User: The target is an HTH gntR-type domain-containing protein from an unclassified Anaerotruncus, possibly just one domain of it. The site lies on helices near its C-terminal end and the loops beside them. The binder is an 85-residue minibinder.

Target sequence: MLKTAPLQIRAYEHLREMIEENQLEDGVIYSETRLAKEIGVSRTPMRDALQKLEQEGLIEILPSRGFQLQAITPERIQKNNQVRSALECYSAVVLTRNFRTPKAQESIRRLGELLGLQRKVFEEDGEISEFVRYDLQFHRTVVESLENEELSKLFCNHVYCIQKLASKSLLHTGRLEATLREHTAIYDAIRTGDLLNIYDITMQHMEITTEINLIDLKEG

Starting binder sequence: SPTPKEIRVANKALVLTIKSYIFWLERRAPSEEVEELKRILEELSKELEKIDPKDGKANRKAARKLQKLIKRVIKLVRKVEKAMQ

Structure prediction before any mutation:
């Protein structure tokens, strides 16, 4: 399938994977021509892929110079986290309302698995990058449980910021254990159908996370 | 060794982590002690904003106040946790 996809789609997916896995560095200008050769595509499909990534807010094209990762500013964090909060809190409420359905139970089982993986990383002093990956998958699972591809696409536009910001915030003393406690509260509310508390629990997690992200960027 | 800026960031992140724990305590065991903890956290945040490495006299005064507030937080958290047993 991927080898038979149009070249611009293959270039886009390759670049997006590089961005999501932190293989590009902030502040570095990358050559379009050099990366096109590494991917195995010509200039035209490479430029098309980069333009799509720029429209999605992941990179900035610098005419005649190449491209770089889009800067994460305090304004961007505030706006992105508001969208993320609206999306994730709504999804958590819907998942909680429907918690008894077979489809919701599949998502709830996955959330429990991810929480167990995060706990294992914490308890065994594992790699922070693994915790960040499971953290992202936890939030993604809540959104994807609604089986609405438009919501999933909106979430995908925030994946880069989520990973970058969590990689910094989770290094603070106590944040791994606190995140486990916060995710456990969300998971328990969802799996028991606790409509009274799910919005506040989820929003409080998002607000604390946003405040730390802003402190890390503005003062860090 | 961490810079004064890095220490300020780490302390602000810690206060937010404690705030998250106090929300958790509130959901399990609401009390006047939890409401007092919320007020103390606001005062801690205000005192952290006063820390300026170039004003040693103000820092000394703020540090003593922070120590008192931290002792009160610890005492109240232990009281709330004991009541939850």
């Amino acid at each position: 399938m991927l080898k038979t996809a149009p070249l611009q789609i293959r270039a886009y997916e390759h670049l997006r994977e590089m961005i999501e896995e932190n293989q590009l560095e902030d502040g570095v200008i990358y050559s379009e021509t050099r990366l096109a050769k590494e991917i195995g595509v010509s200039r035209t499909p490479m430029r098309d892929a980069l333009q799509k990534l720029e429209q999605e807010g992941l990179i900035e094209i610098l005419p005649s110079r190449g491209f770089q990762l889009q800067a994460i500013t305090p304004e961007r964090i505030q706006k992105n986290n508001q969208v993320r909060s609206a999306l994730e809190c709504y999804s958590a409420v819907v998942l909680t309302r429907n918690f008894r359905t077979p489809k919701a139970q599949e998502s709830i089982r996955r959330l429990g698995e991810l929480l167990g993986l995060q706990r294992k990383v914490f308890e065994e002093d594992g790699e922070i990058s693994e915790f960040v990956r499971y953290d992202l998958q936890f939030h993604r699972t809540v959104v994807e449980s609604l089986e609405n591809e438009e919501l999933s696409k909106l979430f995908c536009n925030h994946v880069y910021c989520i990973q970058k910001l969590a990689s910094k915030s989770l290094l603070h003393t106590g944040r791994l254990e606190a995140t486990l406690r916060e995710h456990t509260a969300i998971y328990d509310a969802i799996r028991t159908g606790d409509l009274l508390n799910i919005y506040d629990i989820t929003m409080q997690h998002m607000e604390i996370t946003t405040e730390i992200n802003l402190i890390d960027l503005k003062e860090g | 060794s961490p810079t004064p800026k890095e220490i300020r960031v780490a302390n602000k992140a810690l206060v937010l982590t404690i705030k998250s724990y106090i929300f958790w305590l509130e959901r399990r065991a609401p009390s006047e002690e939890v409401e007092e903890l919320k007020r103390i956290l606001e005062e801690l945040s205000k005192e952290l904003e006063k820390i300026d490495p170039k004003d040693g006299k103000a820092n000394r005064k703020a540090a003593r106040k922070l120590q008192k507030l931290i002792k009160r937080v610890i005492k109240l958290v232990r009281k709330v946790e004991k009541a939850m047993q």

Reply: The structures and binding outcomes here are all computed, not measured. The binder lays its first helix across the site. Below, residues numbered up to 85 are the binder's, and those from 172 onward are the target's. Each step is compared with the reference, the best design so far.

User: In that first helix, S20 hydrogen-bonds to E182 and Y21 rests against R181. What would you expect S20→D + Y21→P to do to binding?

Reply: Probably weaken it greatly, so the starting design remains the reference. The prediction finds no reliable placement on the target. Proline tends to break a helix, and aspartate would bring negative charge up to E182; either could be responsible.

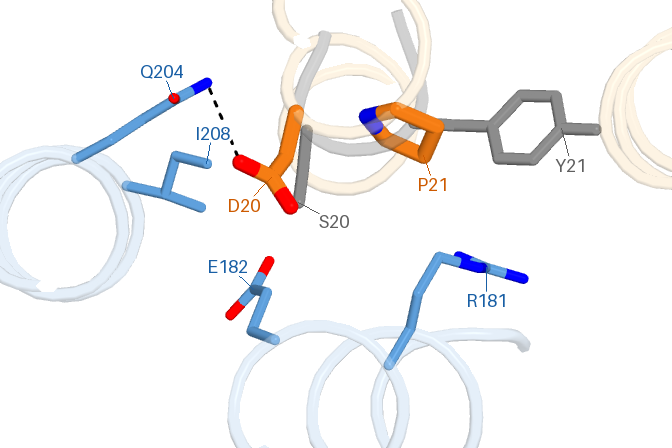
S20→D + Y21→P near target R181, E182, Q204 and I208, with old side chains gray, new ones orange and target residues blue. Only one of the repeated predictions is pictured each time, with dashes for its possible hydrogen bonds; a bond that most other predictions lack is treated as absent in the text.

User: K5 lies against E219, while T17 touches G174 and hydrogen-bonds to R175. Does K5→M + T17→N weaken or strengthen the grip?

Reply: It strengthens the predicted grip, and both changes enter the reference. M5 only grazes E219, while N17 keeps the hydrogen bond to R175 and reaches A178. Elsewhere, R27 trades I201 and Q204 for a salt bridge with D200. Asparagine's longer polar side chain may fit better here, but neither change is tested alone.

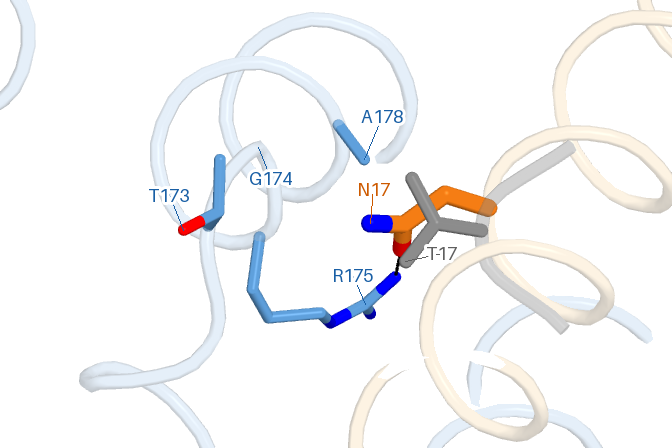
T17→N beside target T173, G174, R175 and A178.

User: I74, in the third helix, has no lasting contact with the target. Does I74→F impair binding?

Reply: No, predicted binding is left intact, and the reference keeps I74. Phenylalanine finds no steady partner on the target either, which probably explains the indifference.

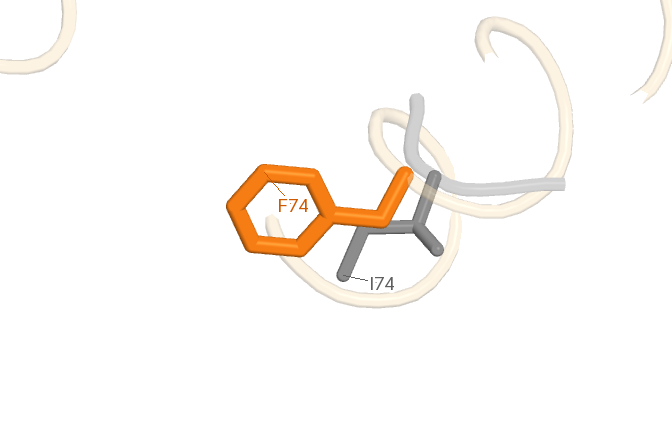
I74→F, with no target residue near enough to draw.

User: A10 just brushes H172, and K19 lies on I208 and forms a salt bridge with E211. After A10→E + K19→H, does binding go down?

Reply: Yes, it goes down in the prediction, so neither change stays. E10 gains a hydrogen bond to H172, but H19 only skims Q204 and I208, and the salt bridges to E211 and D200 disappear. Shorter and mostly uncharged, histidine may be a poor substitute for lysine here, though E10 could also contribute.

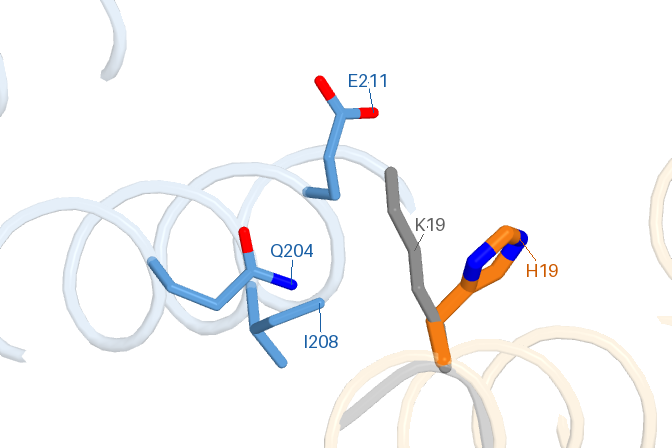
K19→H beside target Q204, I208 and E211.

User: A13 sits against H172. Suppose A13→V were present. Would this be a poorer binder?

Reply: No, it is predicted to be a better one, and V13 joins the reference. Valine keeps H172 and also reaches I212. Its extra methyl groups likely fill a hydrophobic gap that alanine leaves open.

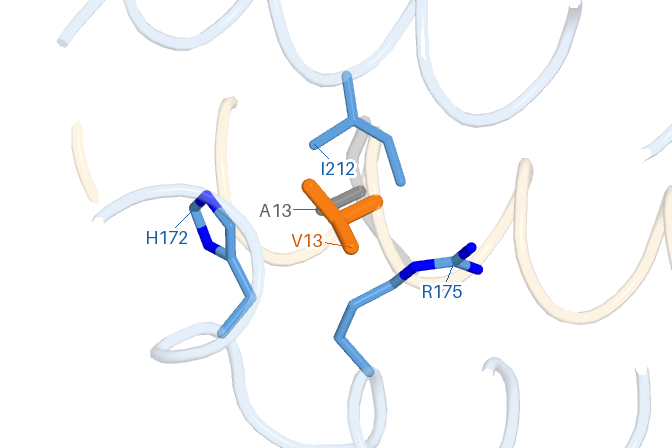
A13→V among target H172, R175 and I212.

User: M5 hardly meets E219, and N59, in the third helix, has no steady target contact. Claim: M5→K + N59→L binds about as well as the reference. True or false?

Reply: False; the variant is predicted to bind better and becomes the reference. The restored K5 lies against E219 and hydrogen-bonds to its backbone, while L59 stays off the target. Y21 gains A178 and R78 pairs with E177, although R78 also nears the like-charged R181 and K19 loses its salt bridge. Lysine may suit this acidic spot, or leucine may steady the binder's helix; the step cannot separate them.

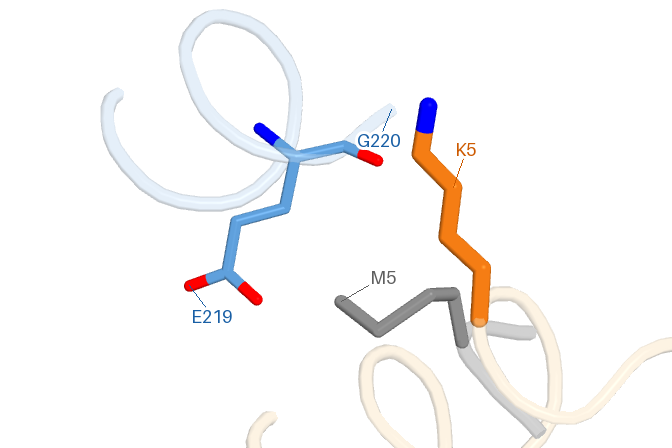
M5→K beside target E219 and G220.

User: R27, in the first helix, forms a salt bridge with D200. What do you expect from R27→H?

Reply: Probably no real difference in binding, and the reference keeps R27. Histidine gives up D200 and settles against N197. The salt bridge therefore seems dispensable, or the new contact makes up for it.

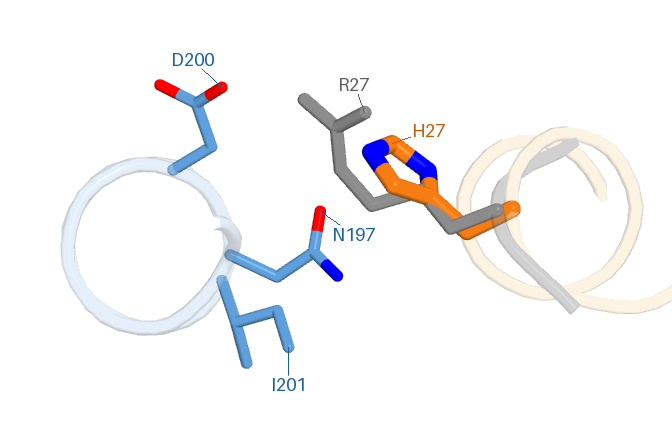
R27→H near target N197, D200 and I201.

User: S20 nestles against E182 and hydrogen-bonds to it. Does S20→N weaken or strengthen the grip?

Reply: It weakens the predicted grip sharply, so serine stays. N20 still hydrogen-bonds to E182 and even adds I208, so the contacts alone do not explain the drop. The space may be too tight for a larger side chain, which would also fit the earlier aspartate result.

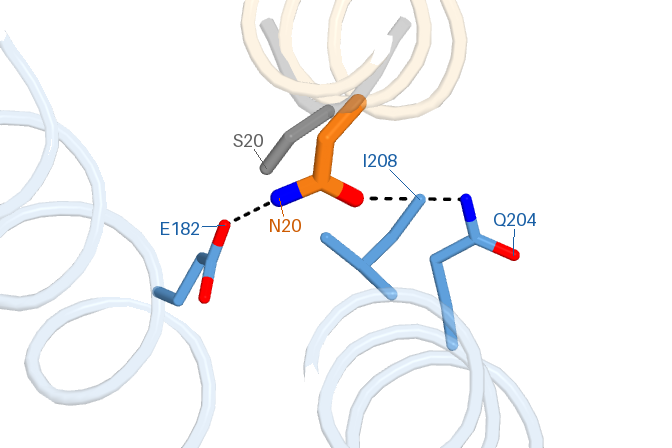
S20→N among target E182, Q204 and I208.

User: V13 touches H172 and I212, and N17 hydrogen-bonds to R175 and touches A178. Does V13→L + N17→D impair binding?

Reply: Yes, predicted binding is badly impaired, and both changes are dropped. L13 extends to I215 and D17 forms a salt bridge with R175, but contact with A178 is lost and S20 sits less closely on E182. Leucine may be too bulky, or a charge may be costly to bury at position 17.

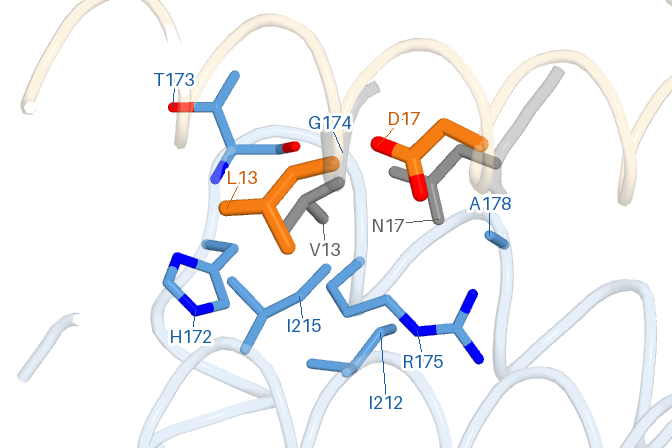
V13→L + N17→D near target H172, R175, A178, I212 and I215.

User: K5 hydrogen-bonds to the backbone of E219, and L16 lies across I208, E211 and I212. After K5→L + L16→V, does binding go down?

Reply: No, it stays level in the prediction, and the reference is unchanged. L5 scarcely reaches E219, while V16 keeps leucine's partners and K19 regains its salt bridge with E211. Position 16 apparently accepts a smaller hydrophobic residue, and the K5 hydrogen bond looks inessential, unless the effects cancel.

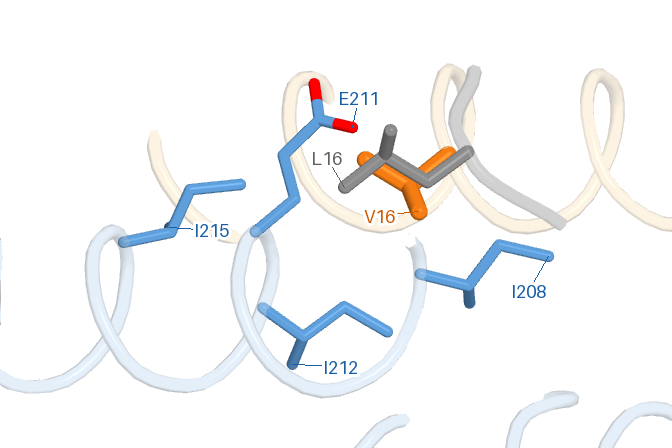
L16→V against target I208, E211, I212 and I215.

User: Suppose V13→A + N17→T were present, replacing the residues that meet H172 and I212, and R175 and A178. Would this be a poorer binder?

Reply: Yes, a poorer one by prediction, so V13 and N17 stay. A13 no longer reaches I212, and T17 touches G174 and R175 without the hydrogen bond or A178. This agrees with valine's earlier gain, but leaves asparagine's own share uncertain.

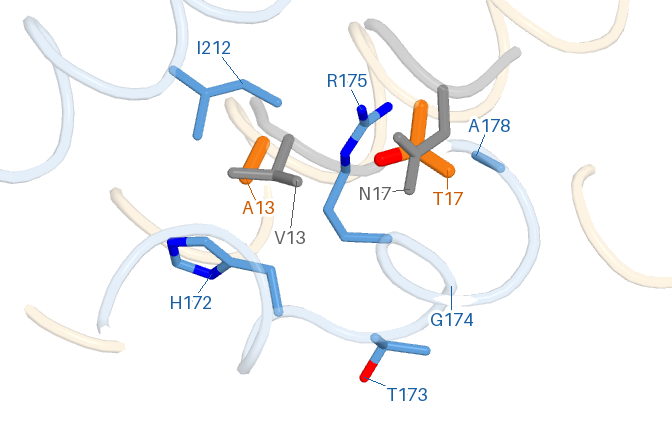
V13→A + N17→T near target H172, G174, R175, A178 and I212.

User: L16 covers I208, E211 and I212, and Y21 rests on A178 and R181. Claim: L16→I + Y21→E binds about as well as the reference. True or false?

Reply: False; the variant is predicted to bind worse and is set aside. I16 keeps the same partners, while E21 forms a salt bridge with R181 but loses A178. Since valine seemed acceptable at 16, the likelier cause is losing tyrosine's broad ring, though that is not isolated.

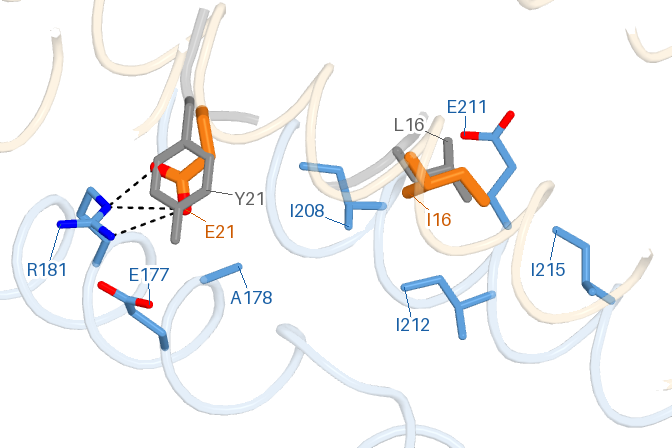
L16→I + Y21→E near target A178, R181, I208, E211 and I212.

User: V13 spans H172 and I212, while I70, in the third helix, has no stable target contact. What would V13→A + I70→Y do?

Reply: Probably weaken binding, so the reference stands. Y70 reaches T173 and G174, and N17 and Y21 gain hydrogen bonds to the target's backbone, but A13 again loses I212. Whatever the tyrosine adds, it apparently does not make up for the missing valine.

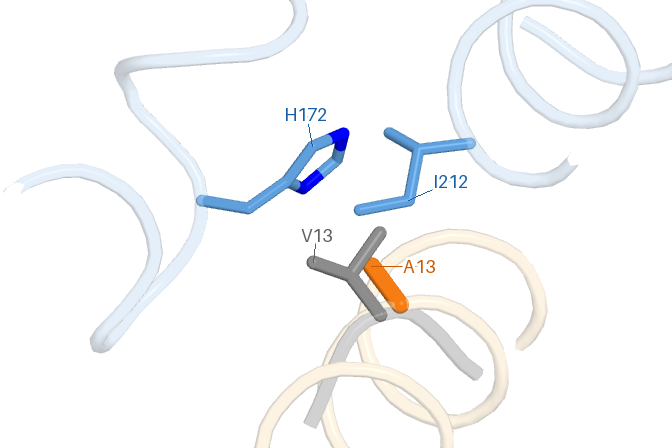
V13→A beside target H172 and I212.

User: N17 hydrogen-bonds to R175 and touches A178, and R28, in the same helix, only grazes D188. Does N17→L + R28→N weaken or strengthen the grip?

Reply: It weakens the predicted grip greatly, and neither change is kept. L17 lies against R175 but its side chain cannot hydrogen-bond, and N28 has no steady target contact. With R28 so marginal, a hydrophobic residue in the polar spot at 17 is the likelier cause.

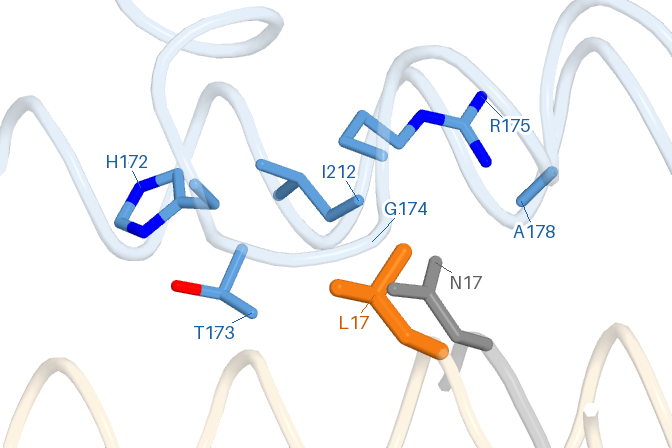
N17→L beside target T173, G174, R175 and A178.

User: V9 sits on I215 and E219, and F23 covers D200, I201 and Q204. Does V9→F + F23→V impair binding?

Reply: Yes, predicted binding falls steeply, so both changes are discarded. F9 adds K218, but R8 loses its salt bridge with E219 and K12 lifts off I215 and E219. V23 retains only Q204. The new ring may crowd its neighbors, the lost ring may leave a gap, or both.

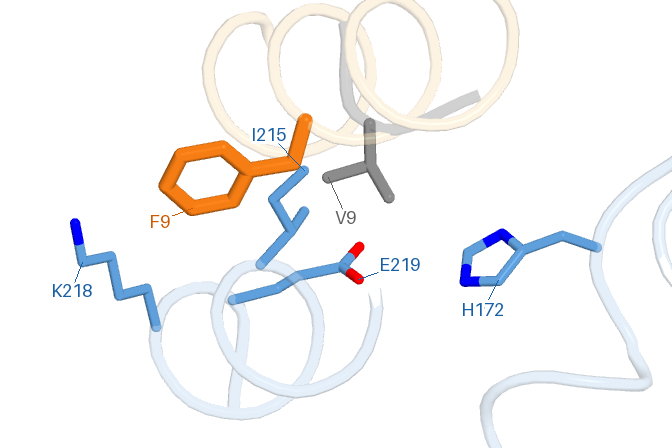
V9→F near target H172, I215, K218 and E219.

User: Which design is best overall?

Reply: The reference reached at step six, which differs from the start by A13→V + T17→N + N59→L. It is predicted to bind far better than the starting design, with a confidently modelled interface.

Final binder sequence: SPTPKEIRVANKVLVLNIKSYIFWLERRAPSEEVEELKRILEELSKELEKIDPKDGKALRKAARKLQKLIKRVIKLVRKVEKAMQ

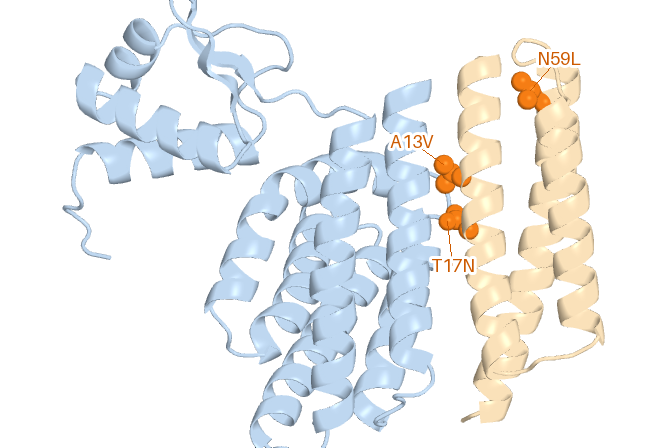
The whole final complex, with the target pale blue, the binder pale orange and the side chains that differ from the start as orange spheres.

User: So what does this target want from a binder?

Reply: The predictions favor a first helix that lays modest hydrophobic side chains at 9, 13 and 16 along the target's I208, I212 and I215. The clearest single changes support valine at 13 and a small serine at 20, facing E182. Paired changes suggest a neutral polar asparagine at 17 for R175, and aromatic rings at 21, over A178 and R181, and at 23, over D200, I201 and Q204.

Around these, the binder's K5, R8 and K12 meet E219, R27 meets D200, and the third helix pairs R78 with E177 and E81 with R181. Positions 5 and 27 appear flexible.

The predictions argue against enlarging 20 or shrinking 13. Less certainly, they disfavor proline in the first helix, extra bulk at 9 or 13, histidine at 19, and aspartate or leucine at 17. A new salt bridge or hydrogen bond is no guarantee, since several variants gain one and are still predicted to bind worse.